The target is a DinB family protein from a Gemmatimonadaceae bacterium.

Target sequence: MRQRLTELLEYMDAARERLLATVAPANATIAGIQPRDGQWSVLQNLAHLAIVEQGVARVVARSVEWAKTHGIGPEESDTSILSTLDAYSMEAATRKMVAPAIVTPSGEATLDELLASLASSRTALRAAYEAGDGLDLCAVKRQHLSLGELNLYQWGLFVAQHELRHRKQIERTMKDVTERCVECAPIV

Starting minibinder: MSFFSSDLTEFDAVLIAYLEFMDIHWDEFFEEIYDNGGYTPEEARKVIERFMKSFRKYLKEYLGR

Backbone model:
């Protein structure tokens, strides 16, 4: 596997390890509870991440298939791609929008089911990138909702960084819920 | 992990709809731009502009305006 793709997949795996470590203390009681600030529960965050990763896996898979038939040349650089997706302010990209209930992640799936969904979406995303091994993925660009045109390495960086942002939200949610949950009170 | 503020929940709600819209309209916007000689920077920009306009119209109808 070429160096840049190895680097990308390792970055995604490191993000996933951090996410799973953050979720590990959760149980069925904690995972389903929404925090006081009206943000998503642990389950809602995980469901959202799985759906987004699966959606990006489709974008990457279709884009790699396109590249194989449209003269996209071989990858010839091994320089790091980790810094190529600069921080963007969401204020510069989009207005604040209120989501209807049908785009809000359902909280009906269990924690174990959502962890399995995340494993499945990661398998799909990895397979999509592996099908593109050896191609100049920097030359293949697709419009992102708020970040402009991203090359295929940058789409994977987005998945990992979006996942780490939701890891922080999960961490905050778990802290809020455990401070309020009688069942989670310390046993002295 | 500096790309996004943890407080941008409206972006998250729309992101799923966007990825679905890309998938549904893939052949119209992403194959055409690269297959039919629309690969100049100007032509690519025009197709992307039409795609984003179509998505914003879809999103308004989907969200109940």
């Amino acid at each position: 596997m070429r160096q840049r793709l190895t680097e990308l997949l390792e970055y995604m795996d490191a993000a996933r390890e951090r996410l799973l470590a953050t979720v590990a203390p959760a149980n069925a009681t904690i995972a389903g509870i929404q925090p006081r600030d009206g943000q998503w529960s642990v389950l809602q965050n995980l469901a959202h991440l799985a759906i987004v990763e699966q959606g990006v896996a489709r974008v990457v898979a279709r884009s790699v298939e396109w590249a194989k038939t449209h003269g996209i040349g071989p990858e010839e650089s091994d320089t790091s791609i980790l810094s190529t997706l600069d921080a963007y302010s969401m204020e510069a990209a989009t207005r604040k929008m209120v989501a209807p209930a049908i785009v809000t992640p359902s909280g009906e799936a269990t924690l174990d089911e959502l962890l399995a969904s995340l494993a499945s979406s990661r398998t799909a995303l990895r397979a999509a990138y592996e099908a593109g091994d050896g191609l100049d993925l920097c030359a293949v660009k697709r419009q992102h909702l708020s970040l402009g045109e991203l090359n295929l390495y940058q789409w994977g960086l987005f998945v990992a960084q979006h996942e780490l942002r939701h890891r922080k939200q999960i961490e905050r949610t778990m802290k809020d819920v455990t401070e309020r949950c009688v069942e989670c009170a310390p046993i002295v | 992990m500096s790309f996004f503020s943890s407080d941008l929940t409206e972006f998250d709600a729309v992101l799923i709809a966007y990825l679905e819209f890309m998938d549904i309209h893939w052949d119209e916007f992403f194959e055409e731009i690269y297959d039919n000689g629309g690969y100049t920077p100007e032509e690519a920009r025009k197709v992307i502009e039409r795609f984003m306009k179509s998505f914003r119209k879809y999103l308004k109808e989907y969200l109940g305006r």

All structures and binding changes described here are computed predictions, not measurements.

The first trial paired D12E with Y39L. The binder's D12, in helix 2, hydrogen-bonded to target H162 and H166 and formed a salt bridge with R165, while Y39, in a loop, had no steady contact. Predicted binding was greatly impaired, and the starting design remained the baseline. With no reliable pose, neither replacement could be singled out.

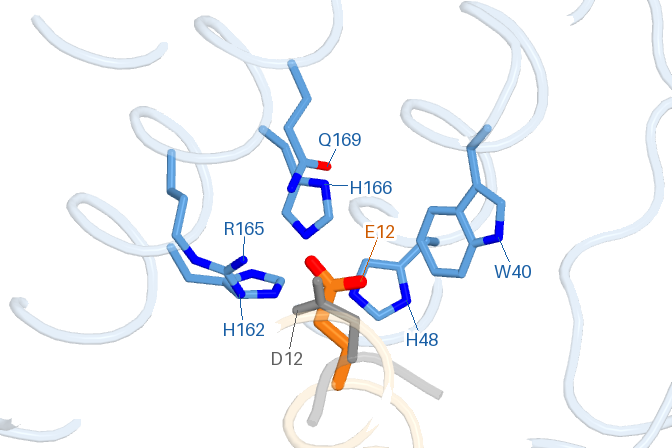
D12E overlaid on the baseline pose near target H48, H162, R165 and H166, with the old side chain gray, the new one orange and target residues blue. In every panel, a dashed line is a polar contact in that particular model; only those that persist from model to model count as bonds in the text.

Trial 2 combined D12E with F30N, replacing a helix 2 ring that rested on target R142. The pair left predicted binding about unchanged and was not kept. In a shifted pose, E12 traded the salt bridge for a hydrogen bond to target H48, and N30 hydrogen-bonded to R142. Glutamate could evidently fit, casting suspicion on Y39L in the first trial.

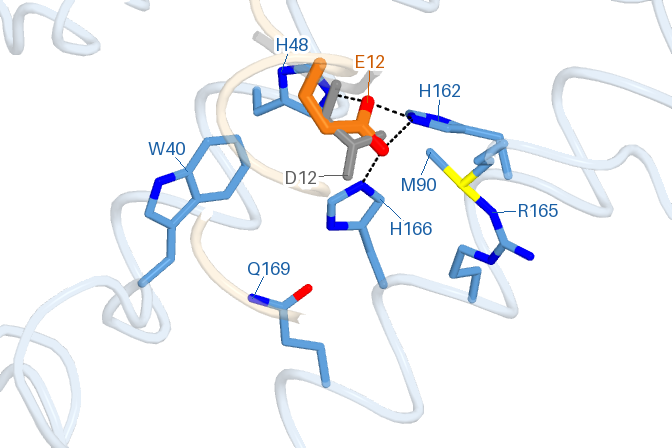
D12E beside target H48, H162, R165 and H166.

Trial 3 made F3Y, L15Q and I16W. F3, in helix 1, had no steady contact. In helix 2, L15 nestled among target V52, L145, F158 and H162, and I16 touched H48 and I51. Compared with the baseline, the set produced much looser predicted binding. The binder shifted, Q15 hydrogen-bonded to target H144 but lost L145 and H162, and W16 left H48. A polar amide probably suited this greasy pocket poorly, though tryptophan's bulk may have contributed.

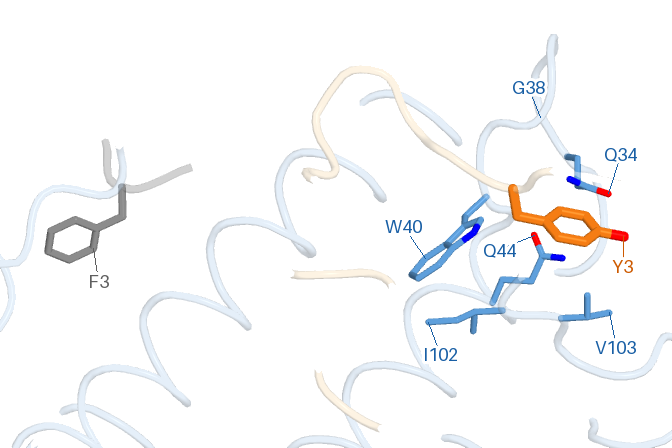
F3Y, with the old binder overlaid on the new pose, near target W40, I102 and V103.

Trial 4 tried F3A with Y18K. Unlike F3, the binder's Y18, in helix 2, lay along target Q143, H144 and L145 and hydrogen-bonded to the Q143 backbone. Modelled binding was severely impaired, with no dependable pose. Losing the tyrosine seemed the likelier cause, since lysine offers no flat ring to lay against that loop.

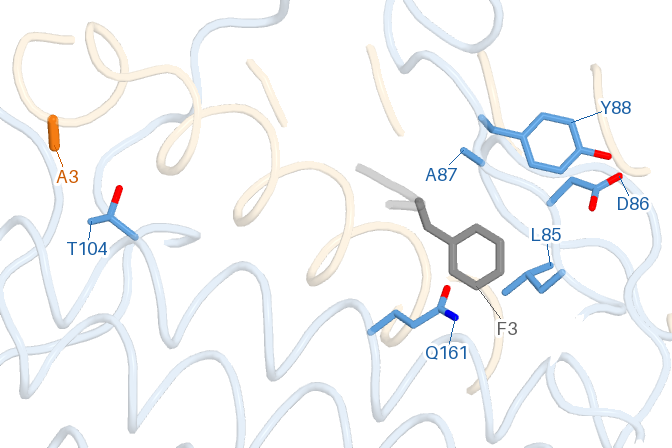
F3A overlaid on the baseline pose near target L85, D86 and Y88.

Trial 5 brought E10M, Y18S and W26A to helix 2. E10 touched target M97, Y18 lined the Q143 loop, and W26 covered V59, R62 and R142. Together they sharply weakened predicted binding. The model could not place the binder confidently, perhaps because two large aromatic surfaces had gone at once.

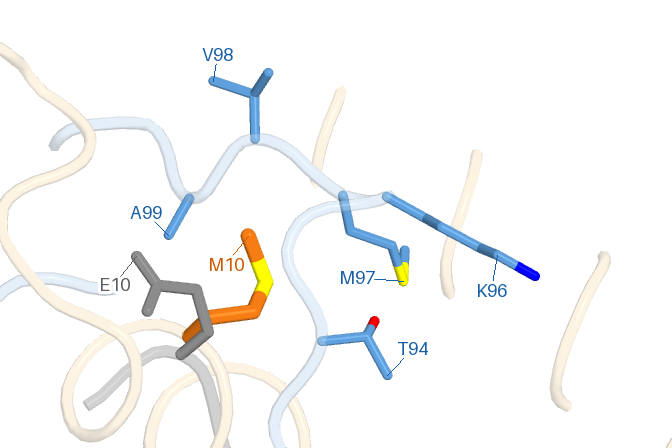
E10M near target T94, K96 and M97.

Trial 6 made Y18H, F30D and Y34V, replacing three helix 2 rings that faced the target's K141 to L145 stretch. Y34 leaned on R142 and hydrogen-bonded to the K141 backbone. The result was far looser computed binding and no trustworthy pose. Smaller side chains may have left too much of that stretch uncovered.

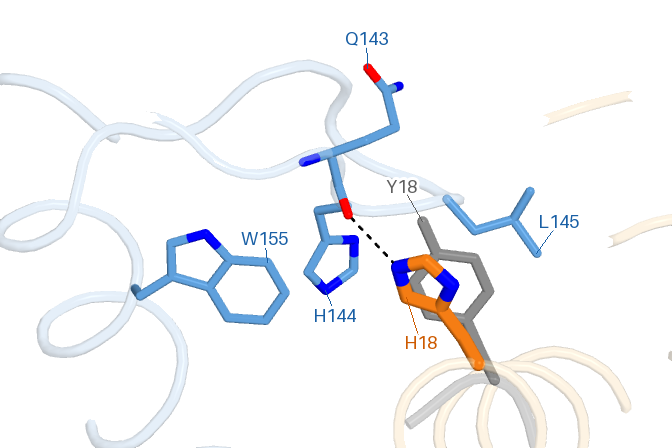
Y18H beside target Q143, H144, L145 and W155.

Trial 7 combined L8Y, L15W and Y62F. L8, early in helix 2, touched target M90, L15 filled the pocket by V52 and F158, and Y62, in helix 3, met I102 and V103. Predicted binding was badly impaired, and no pose was convincing. Tryptophan may have overfilled a leucine-sized space, although it was not tested alone.

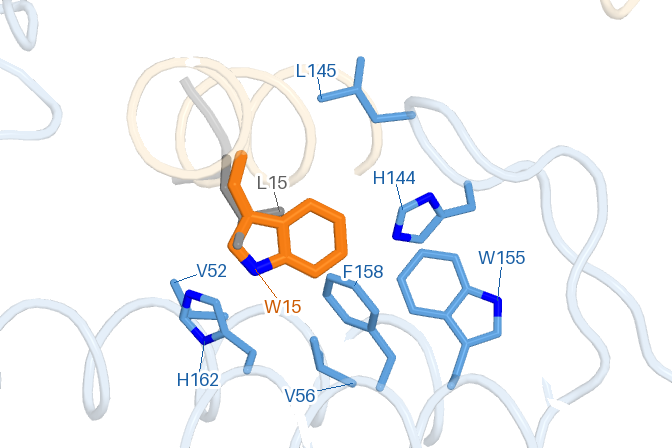
L15W among target V52, L145, F158 and H162.

Trial 8 made D23L, W26I and F30H along helix 2. D23 formed salt bridges with target R58 and R62, while W26 and F30 both lay against R142. The trio greatly weakened expected binding and left the pose uncertain. Leucine cannot pair with arginine's charge, so the missing acid was one plausible cause.

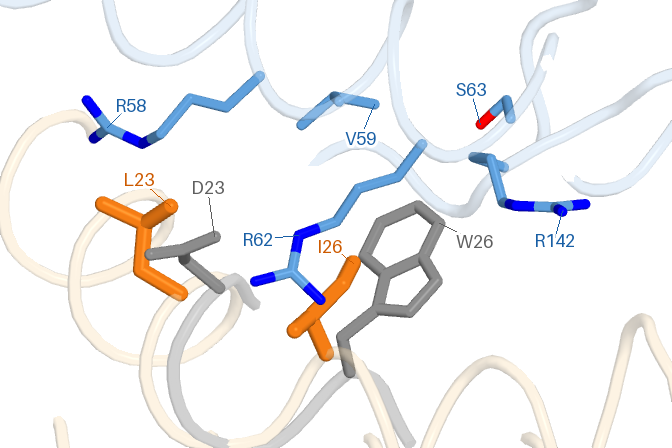
W26I and D23L overlaid on the baseline pose near target R58, R62 and R142.

Trial 9 tried F3W, Y34F and I48L. F3 had no steady partner, Y34 bonded to the target's K141 backbone, and I48, in helix 3, touched Q143 and E149. These produced looser predicted binding than the baseline. As the pose shifted, F34 kept R142 and reached target W66 but had no hydroxyl for the hydrogen bond, and L48 fell out of steady contact. Either loss could have mattered.

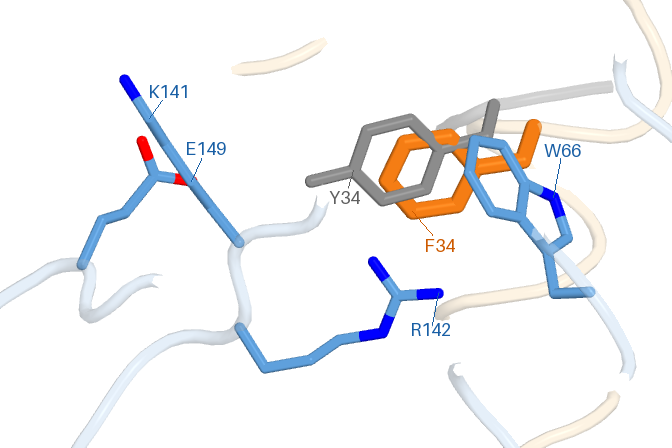
Y34F near target W66, K141, R142 and E149.

Trial 10 combined L15F, D23S and L63Y. L15 occupied its hydrophobic pocket, D23 paired with target R58 and R62, and L63, in helix 3, touched P100. Modelled binding was heavily impaired, with no reliable pose. Crowding at position 15 or the lost charge at 23 would each fit the earlier trials.

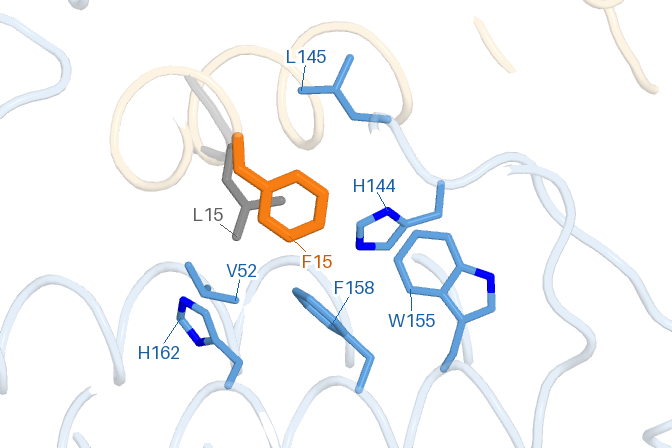
L15F among target V52, L145, F158 and H162.

Trial 11 made F3H, D12W and Y34W. F3 lacked steady contacts, D12 sat against target W40, H48 and H166, and Y34 rested on R142. The set markedly weakened predicted binding, and no pose could be trusted. A bulky, uncharged ring probably could not stand in for an acid among the target's histidines.

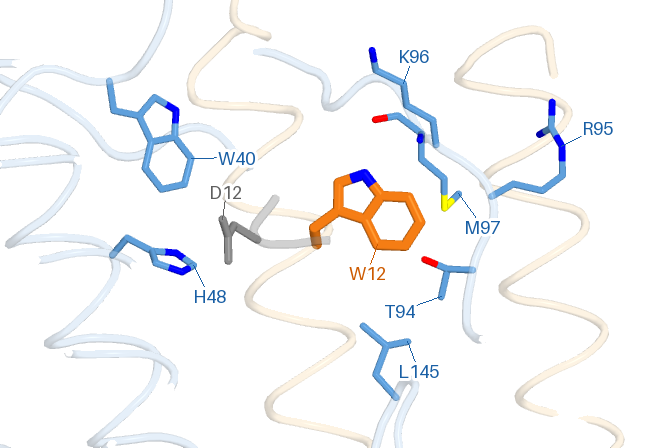
D12W overlaid on the baseline pose near target W40, H48 and M97.

Trial 12 tried F11Y, W26F and A44K. F11, in helix 2, touched target H144, L145, S146 and F158, and W26 covered V59, R62 and R142. A44, in helix 3, had no steady contact. The combination produced tighter predicted binding and became the baseline. Y11 hydrogen-bonded to target S146, K44 formed a salt bridge with E149, and F26 lay against R62, S63 and R142. The shifted pose also paired binder D27 with target R62. These added polar links probably helped, though no single replacement could take the credit.

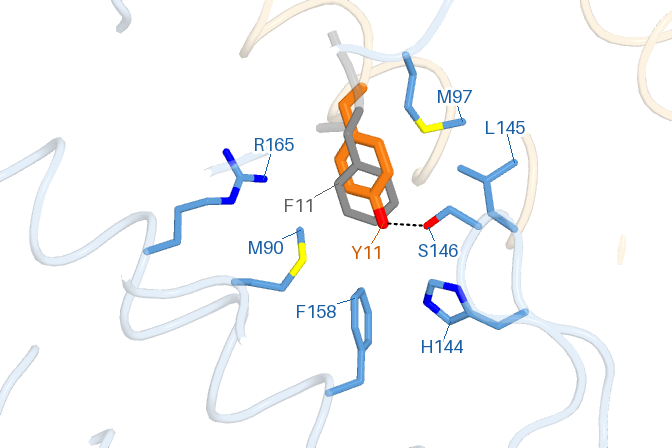
F11Y beside target H144, L145, S146 and F158.

Trial 13 applied D7S, Y11L and Y34G to this new baseline. There, D7, in a loop, had no steady contact, Y11 bonded to target S146, and Y34 touched W66 and R142 while bonding to E149 and the K141 backbone. Predicted binding was impaired. L11 met target A93 and L145 without a hydrogen bond, G34 only grazed W66, and S7 brushed T94. Losing both tyrosines' polar links, along with the ring at 34, was the likely cost.

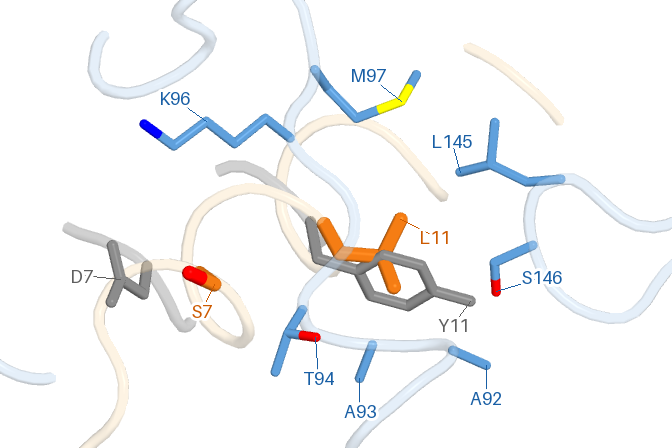
Y11L and D7S near target A93, T94, L145 and S146.

Trial 14 made Y18F, M22I and F30S in helix 2. Y18 bonded to the target's Q143 backbone, M22 reached V59 and W155, and F30 leaned on R142. Together they drastically weakened computed binding, leaving no credible pose. Phenylalanine lacks tyrosine's hydroxyl, and branched isoleucine may not reach as methionine does, but the cause stayed unresolved.

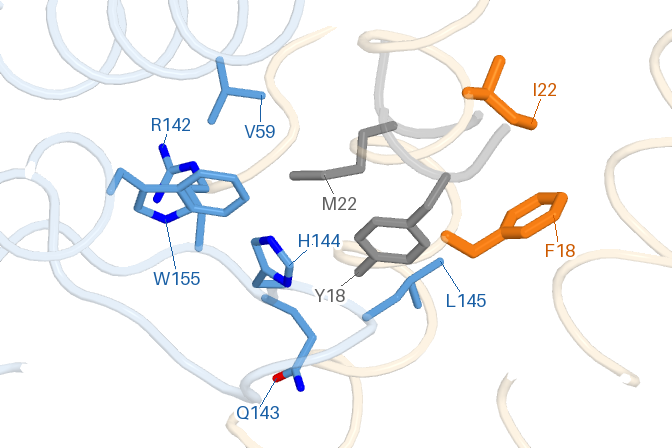
M22I and Y18F near target V59, Q143, L145 and W155.

Trial 15 paired D12E with F30S. In the baseline, D12 bonded to target H48, H166 and R165, and F30 still rested on R142. The pair produced tighter predicted binding and was kept. E12 gave up the salt bridge but hydrogen-bonded to target H48, H162 and H166, presumably helped by its extra reach, while S30 hydrogen-bonded to R142. A similar pair had been about neutral in trial 2, so the gain may have depended on the serine or the new baseline. The result also pointed to Y18F or M22I as the trouble in trial 14.

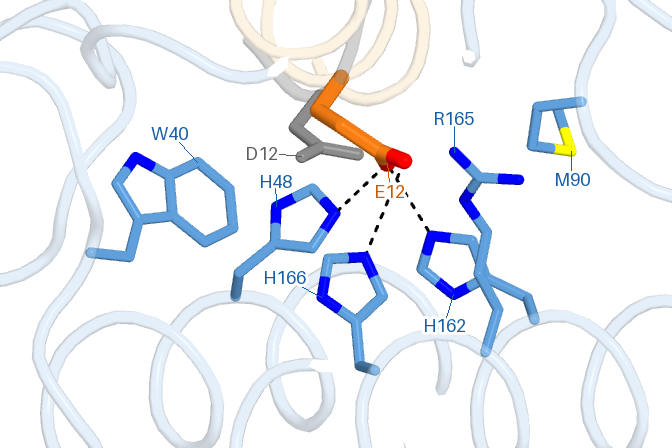
D12E among target W40, H48, H162 and H166.

The best design carried F11Y, D12E, W26F, F30S and A44K. Its modelled interface was confident, and its predicted binding was far better than the starting design's.

Final sequence: MSFFSSDLTEYEAVLIAYLEFMDIHFDEFSEEIYDNGGYTPEEKRKVIERFMKSFRKYLKEYLGR

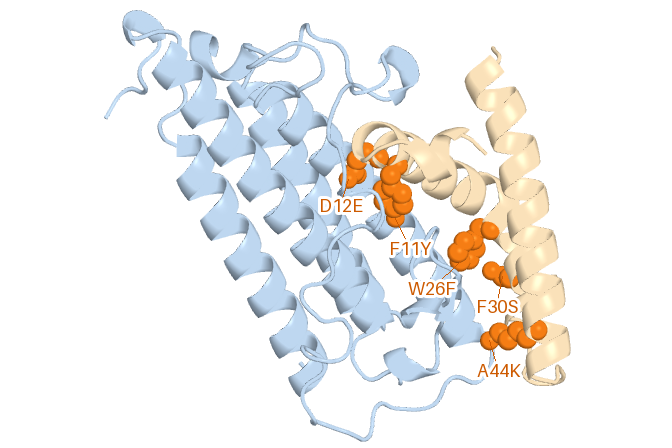
The final complex, with the target pale blue, the binder pale orange and the side chains that differ from the start as orange spheres.

The predictions favored a binder whose helix 2 carried most of the interface. Its core was aliphatic, with L15, I16, L19 and M22 against the target surface formed by I51, V52, V59, W155 and F158. Acids flanked that core, with E12 at the target's histidines and D23 and D27 at its arginine patch of R58 and R62. Tyrosines at binder positions 11, 18 and 34 supplied both packing and hydrogen bonds along the target's K141 to S146 stretch. Position 26 accepted a smaller aromatic ring, position 30 a small polar side chain, and K44 in helix 3 complemented target E149.

The predictions disfavored designs with a polar or aromatic residue at binder position 15, tryptophan at 12, no acid at 23, no ring at 26, or any tested replacement of Y18, Y34 or Y39. Because every trial changed several residues, these are patterns rather than isolated effects.